# Substitutions in a minibinder against a phosphate ABC transporter substrate-binding protein

Target, the phosphate ABC transporter substrate-binding protein of Undibacterium luofuense: MRRLLISALIFICSLTAHTARADVAVIVAPANASPVLTQTQAAQIFMRKIATFPNGTEATPVDQPEEQGVRAQFYQYVVGKTNSQMSAYWSKMIFTGQGRPPVEIGDNERIKKFVITHPNAIGYIDRKAVDHSVRVLLILP

Starting binder, 86 residues: SEDFELFERLVEVRREVLRNGKVSREKARKMIEEAAKKYKNFKRYIEYMRDLQPDPYTIAKQVLKYLIRAYAVYFGLEEILKEFEQ

Backbone model:
């Protein structure tokens, strides 16, 4: 009985660990002067509802591809949508001429490299991948 | 039926692109541009992406994903999407 309870607790902890979320960092170039963002402001930029940072400069959002787990985490945090729901949103927006999805660049390292060289770009990476090469505007959740 | 045939063609093109090396970079570009010819808004998106993403396979993967889904939803082919999103 005691070993069955321990095995059940280990199984529950394993399931909880598998659902544990790493934090997500929203990043820009170090030279980007934007103030820090709220979750709502980040969502509006990445959904292409707003084309600028709060200081009025142009914002160019970029994505990681869907095989990167941080992408699903990011959109779940900022808008509560799955990858499939985001795909539906962008398909409609392109088809009706109402906007364009963020361009897929690559993983954490490729996003960092891209934002460093593109002053108006805004991306997201796993919090653990943040270093001194980028400026953080928001940590999620 | 013409819409279904176009949808199947787009799905097959995407599968070939995803199998890296099955389709040349030039052929992938031409097939996407041909398929998006009727839908000028996908052409604008392709042009926008070329400024930021130099890899034509990455462009093709993203464009075909959105084009296939838009085509299925807009023309009432949603049942078939389940096969390709799982």
């Amino acid at each position: 009985m005691r070993r069955l309870l321990i095995s059940a607790l280990i199984f529950i902890c394993s399931l909880t660990a598998h659902t544990a979320r790493a934090d997500v960092a929203v990043i820009v170039a170090p030279a980007n002067a934007s103030p820090v963002l709220t979750q709502t402001q980040a969502a509006q930029i990445f959904m292409r509802k707003i084309a600028t940072f709060p200081n009025g400069t142009e914002a160019t959002p970029v994505d990681q591809p869907e095989e990167q787990g941080v992408r699903a985490q990011f959109y779940q945090y900022v808008v509560g949508k799955t990858n499939s729901q985001m795909s539906a949103y962008w398909s409609k927006m392109i088809f009706t001429g109402q906007g364009r999805p963020p361009v897929e660049i690559g993983d954490n390292e490729r996003i960092k490299k891209f934002v460093i060289t593109h002053p108006n770009a805004i991306g997201y990476i796993d919090r653990k991948a943040v270093d001194h090469s980028v400026r953080v505007l928001l940590i999620l959740p | 039926s013409e819409d279904f045939e176009l949808f199947e063609r787009l799905v097959e093109v995407r599968r070939e692109v995803l199998r890296n090396g099955k389709v040349s970079r030039e052929k992938a570009r031409k097939m996407i541009e041909e398929a998006a010819k009727k839908y000028k808004n996908f052409k604008r998106y392709i042009e926008y992406m070329r400024d930021l993403q130099p890899d034509p396979y990455t462009i093709a993967k993203q464009v075909l994903k959105y084009l296939i889904r838009a085509y299925a939803v807009y023309f009432g082919l949603e049942e078939i999407l389940k096969e390709f999103e799982q």

Helices 3 and 4 of the binder face a target helix bearing Ser87, Trp90, Ser91, Ile94 and Phe95, and the following loop from Arg100 to Glu104. The target's Arg48, Glu66 and Glu67 add charged groups to the site. All structures and binding outcomes here are computational predictions, not measurements. Each variant is compared with the template, the best design up to that point.

## The target loop and the binder core

Q62Y replaces a glutamine on binder helix 4 that hydrogen-bonds to the backbone of target Pro102 and Glu104 and rests against Glu104. Predicted affinity for this variant goes down. No reliable complex emerges, so the new contacts are unknown, but a rigid ring probably cannot reproduce the amide's fit to the loop. Gln62 stays.

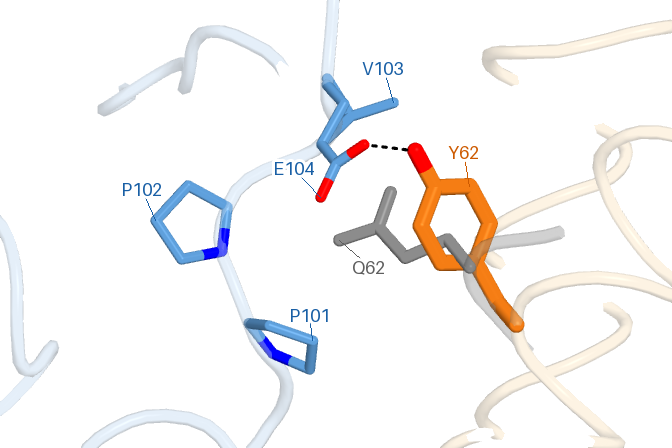
Q62Y near target Pro102, Val103 and Glu104, with the old side chain in gray, the new one in orange and target residues in blue. In every panel, a dashed line is a polar contact in that particular model; the description keeps to bonds found in a majority of the models.

Q53D and K65R are made together. Binder Gln53, in a loop, hydrogen-bonds to the backbone of target Glu104, while Lys65 on helix 4 forms salt bridges with target Glu66 and Glu104, close to Arg71. In predicted binding, the pair is a regression from the template and is dropped. The binder's placement is uncertain, and neither substitution can be blamed individually.

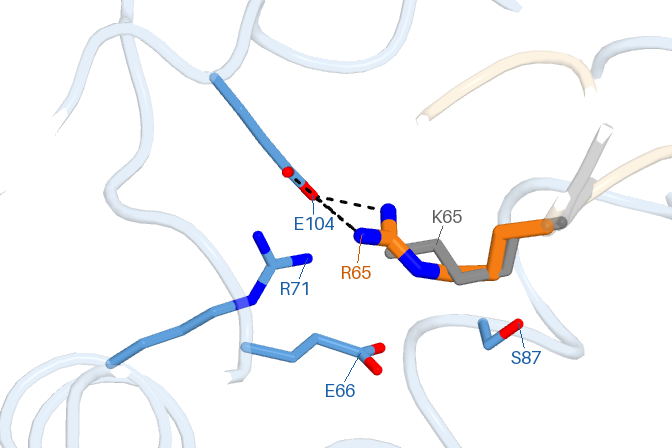
K65R with target Glu66, Arg71, Ser87 and Glu104.

A60F enlarges a residue on binder helix 4 that has no stable contact with the target. The computed binding call is a gain, and Phe60 enters the template. It makes no stable contact either, while binder Phe42 and Ala70 lose target Phe95 and Gln62 loses its bond to target Pro102. The contacts do not explain the gain, though better packing within the binder is possible.

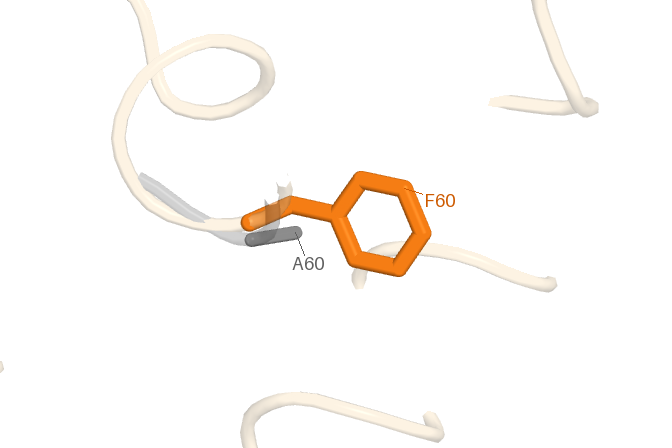
A60F, with no target residue near enough to be drawn.

Y45F removes the hydroxyl from a tyrosine on binder helix 3 that lies against target Ile94, Arg100 and Pro101. Predicted affinity falls sharply, and Tyr45 is retained. Phenylalanine keeps only Arg100, and binder Asn41 and Gln53 lose their hydrogen bonds to the target backbone. The hydroxyl may therefore seat the ring and, with it, the surrounding interface.

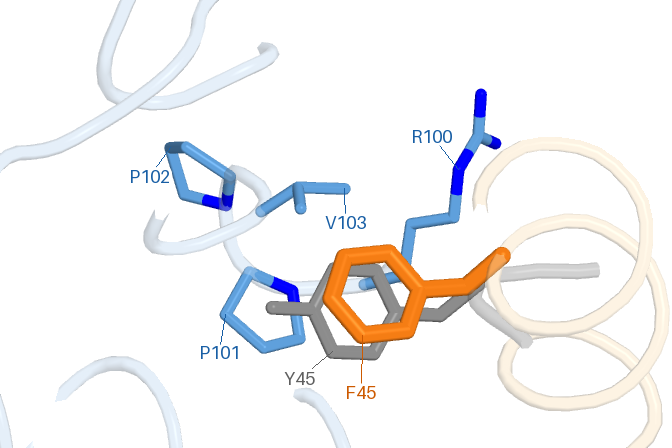
Y45F near target Arg100, Pro101 and Val103, with the old binder superimposed on the new pose.

Q62L alters the binder glutamine that now packs against target Glu104 and bonds to its backbone. Modelled binding regresses from the template, which is unchanged. Leucine preserves the packing but cannot form the hydrogen bond, and the salt bridge from binder Lys61 to target Glu67 also disappears. Exposed loop backbone seems to need a polar partner here.

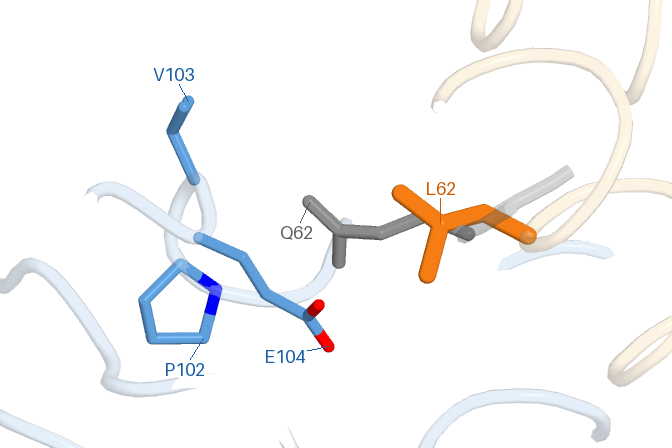
Q62L beside target Pro102, Val103 and Glu104.

Q53T shortens the binder loop residue that bonds to the backbone of target Glu104. The predicted result is a gain, and the substitution is carried forward. Thr53 only grazes target Val103, but binder Leu52 reaches target Thr60, and Phe42 and Leu67 meet target Phe95. The new packing may outweigh the lost hydrogen bond and a lost salt bridge from binder Lys61.

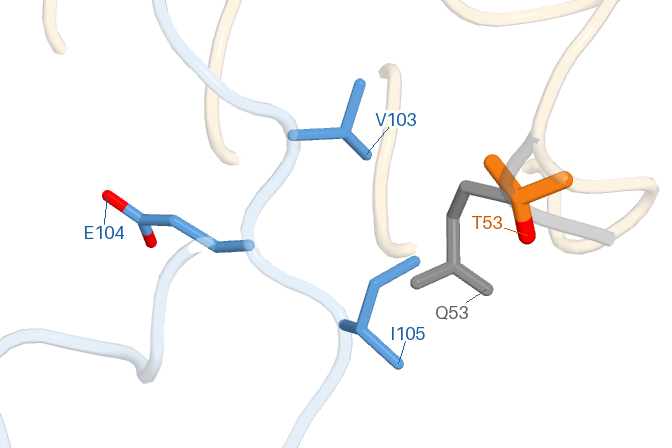
Q53T beside target Val103, Glu104 and Ile105.

Q62N keeps the amide with which the binder engages target Glu104, on a side chain one methylene shorter. Predicted affinity goes down, so glutamine remains. Asparagine preserves both the backbone bond and the packing, and only the contact of binder Leu67 with target Phe95 is lost. The local contacts give no clear explanation, although glutamine's reach may allow better geometry.

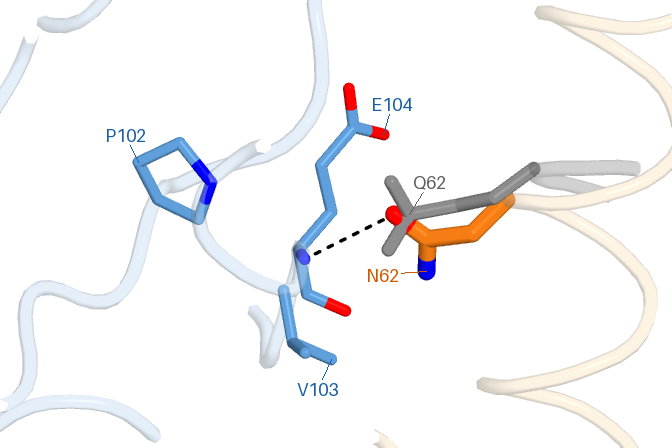
Q62N with target Pro102, Val103 and Glu104.

## Around target Ile94 and Phe95

L77E introduces an acid on binder helix 5, where leucine has no lasting target contact. The variant is predicted to improve on the template and replaces it. Glu77 also stays off the target. However, binder Asn41 trades target Gly97 for packing and a backbone bond at Ile94, and Gln62 regains its bond to target Pro102. The effect is presumably indirect.

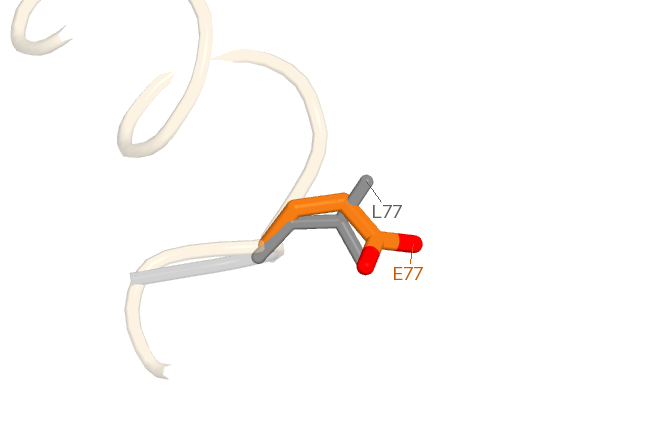
L77E, which has no target residue close enough to show.

T58V and A70I both lie on binder helix 4. Thr58 brushes target Val103 and Glu104, while Ala70 touches target Phe95 and makes a backbone hydrogen bond with Ser91. The computed call is a gain, and both are kept. Val58 remains marginal, now also grazing target Ile105, whereas Ile70 packs against target Ser91 and Ile94. Added nonpolar bulk plausibly suits the target helix, but the two contributions cannot be separated.

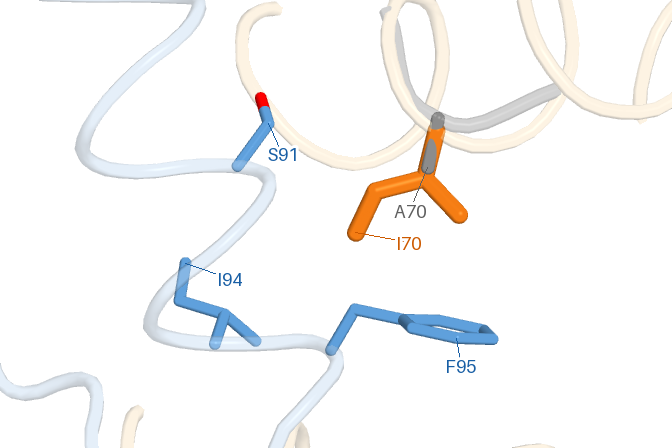
A70I against target Ser91, Ile94 and Phe95.

K38V and F42I change binder Lys38, on helix 2 and without stable target contact, and Phe42, on helix 3 against target Ile94. Predicted affinity goes up, and the pair joins the template. Val38 stays clear of the target, Ile42 retains Ile94, and binder Tyr66 recovers a backbone bond with target Ser91. Isoleucine may fit this nonpolar spot more closely, but either substitution could be responsible.

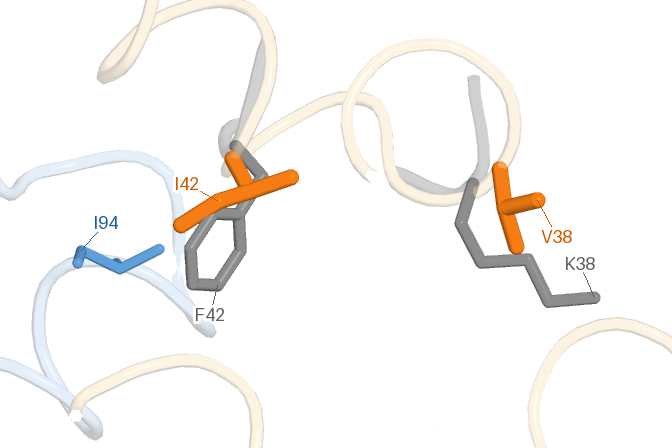
F42I and K38V, with target Ile94.

## Binder helix 3 and its neighbors

Y48E replaces a binder tyrosine that hydrogen-bonds to target Arg48 and packs against target Arg100 and Val103. Modelled binding drops far below the template, and the variant is discarded. Glutamate forms a salt bridge with Arg100 but gives up Arg48 and Val103, and binder Tyr45 loses a bond to the target backbone. Complementary charge apparently cannot replace the ring's broad surface and the hydroxyl's reach.

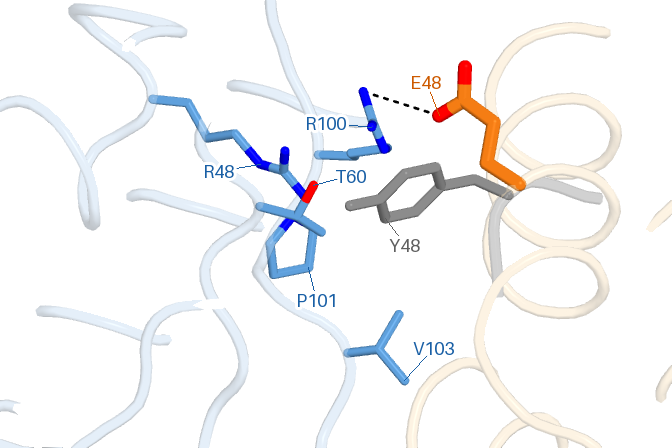
Y48E among target Arg48, Thr60, Arg100 and Val103.

M49W and Y66L are combined. Binder Met49 rests on target Val103, while Tyr66 on helix 4 covers target Trp90, Ile94 and Pro101 and makes the backbone bond with Ser91. The predicted call is a large loss, and neither is kept. Trp49 adds Pro101, but Leu66 loses both Pro101 and Ser91, and binder Asn41 and Tyr45 each give up a backbone bond. Crowding by tryptophan, a gap left by leucine, or both could account for this.

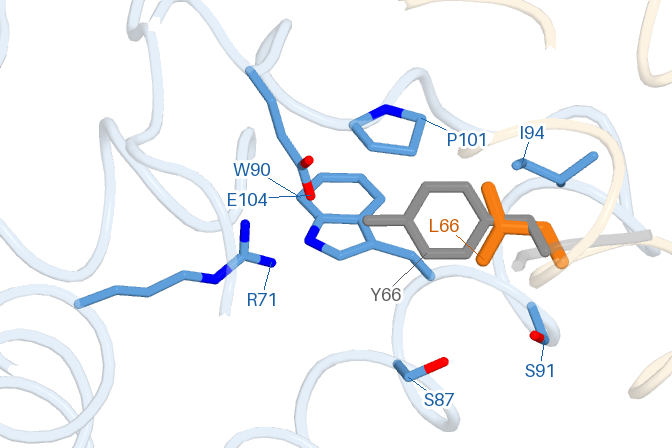
Y66L with target Trp90, Ser91, Ile94 and Pro101.

I42T places a smaller, polar side chain where the binder packs against target Ile94. Predicted affinity falls steeply, and Ile42 stays. Threonine hardly reaches Ile94, and new contacts between binder Tyr39 and target Phe95 do not compensate. Since phenylalanine and isoleucine both maintain this packing, the position probably needs nonpolar bulk.

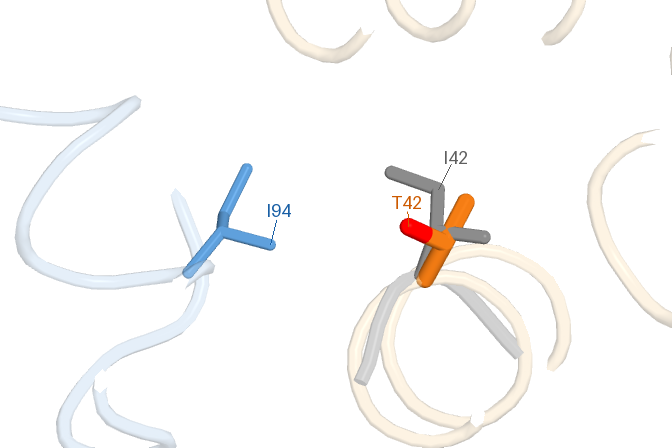
I42T beside target Ile94.

R44Q neutralizes a residue on binder helix 3 with no persistent target contact. The computed outcome is a large regression, so the template keeps arginine. Gln44 has no persistent contact either. Binder Val38 gains target Phe95 and Tyr66 loses its bond with target Ser91, but these shifts hardly explain the size of the effect.

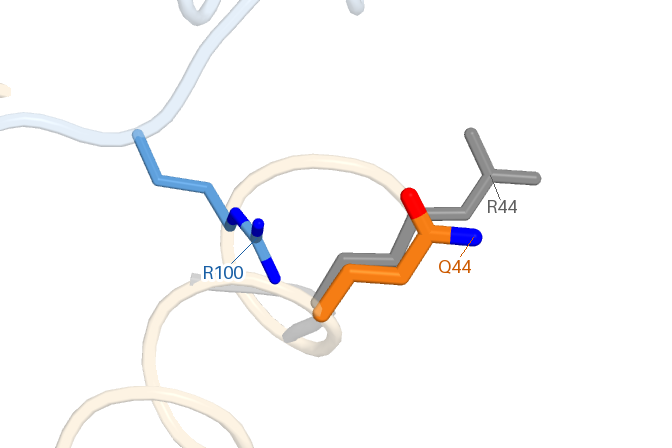
R44Q near target Arg100.

## The aromatic residues and the acidic edge

Y74I changes a residue on binder helix 4 that touches target Phe95 in the starting design but has no stable contact in the template. The predicted call is a heavy loss, and Tyr74 is retained. Ile74 likewise stays off the target. Binder Ile70 leaves target Ser91 and Ile94, while Asp3, Phe4 and Leu6 near the binder's N-terminus come into contact. This shift suggests that the tyrosine helps maintain the binder's shape or orientation.

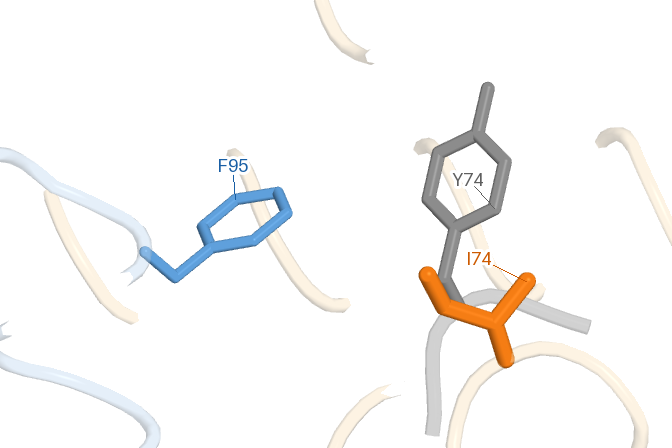
Y74I near target Phe95.

Y45L replaces the binder tyrosine that packs against target Ile94, Arg100 and Pro101 and, in this template, bonds to the Pro101 backbone. Predicted affinity goes down markedly, leaving the template unchanged. Leucine still touches Ile94 and Pro101 but loses Arg100 and the hydrogen bond, and binder Ile42 slips off Ile94. Both leucine and phenylalanine lack the hydroxyl, which suggests that nonpolar packing alone is insufficient.

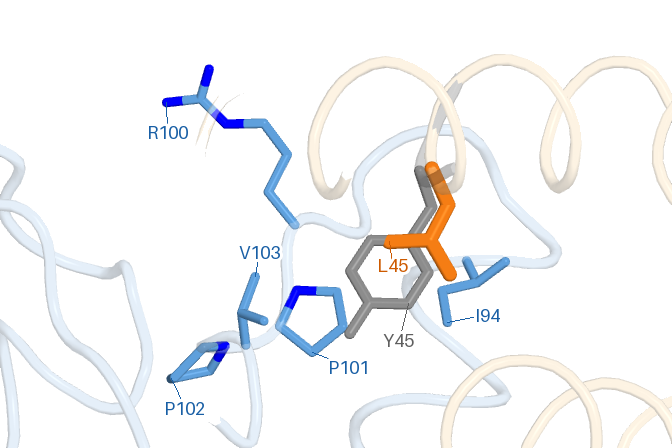
Y45L with target Ile94, Arg100 and Pro101.

Y66N puts a small amide in place of the binder ring that spans target Trp90, Ile94 and Pro101. Modelled binding regresses severely, and tyrosine stays. No dependable pose is obtained. Asparagine is probably too small and polar for this hydrophobic surface, a reading consistent with the earlier variant containing Leu66.

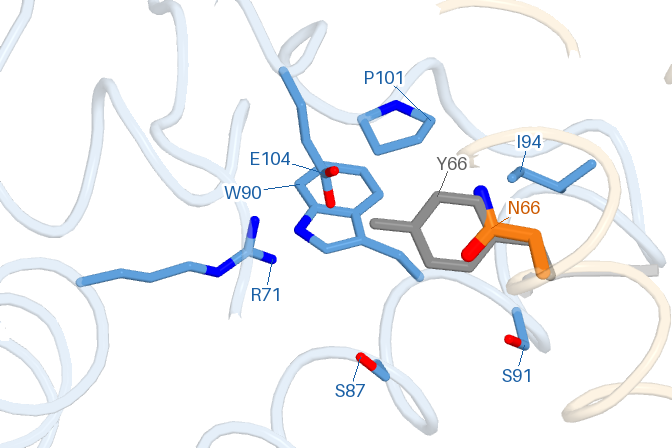
Y66N among target Trp90, Ser91, Ile94 and Pro101.

K65E reverses the charge of the binder lysine that pairs with target Glu66 and Glu104 near Arg71. The computed call is a loss, and lysine is kept. Glu65 gains a hydrogen bond to target Ser87 but now faces the acids with a like charge. Repulsion in place of the salt bridges is the likely cause.

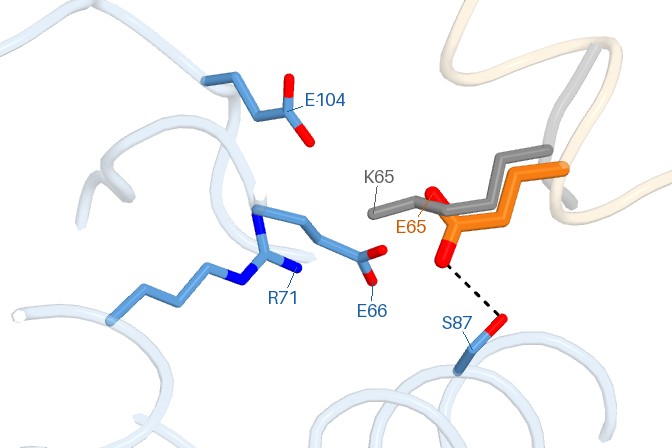
K65E with target Glu66, Arg71, Ser87 and Glu104.

## The resulting interface

The best design carries K38V, F42I, Q53T, T58V, A60F, A70I and L77E. Its interface is modelled with confidence, and its predicted binding is far better than that of the starting binder.

Final binder: SEDFELFERLVEVRREVLRNGKVSREKARKMIEEAAKVYKNIKRYIEYMRDLTPDPYVIFKQVLKYLIRIYAVYFGEEEILKEFEQ

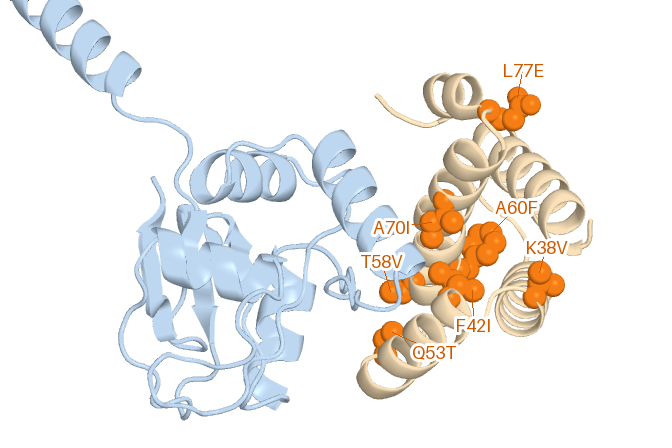
The final complex, with the target in pale blue, the binder in pale orange and side chains that differ from the start as orange spheres.

The predictions favor tyrosines at binder positions 45, 48 and 66. Tyr45 and Tyr48 combine ring packing on the target loop with hydrogen bonds, to the Pro101 backbone and target Arg48 respectively, while Tyr66 covers target Trp90, Ile94 and Pro101. Nonpolar side chains surround them, with Ile42 and Ile70 at target Ile94, and Met49 and Leu52 at target Val103. Among polar residues, the predictions prefer glutamine at binder position 62, against the backbone of target Glu104, and lysine at 65, between the target's acids.

The changes predicted to be unfavorable include replacing these tyrosines with smaller residues, removing the Tyr45 hydroxyl, placing a small polar residue at 42, exchanging Gln62 for tyrosine, leucine or asparagine, and putting an acid at 48 or 65. Binder residues without stable target contact also matter: the predictions favor Phe60 and Glu77, and keeping Arg44 and Tyr74.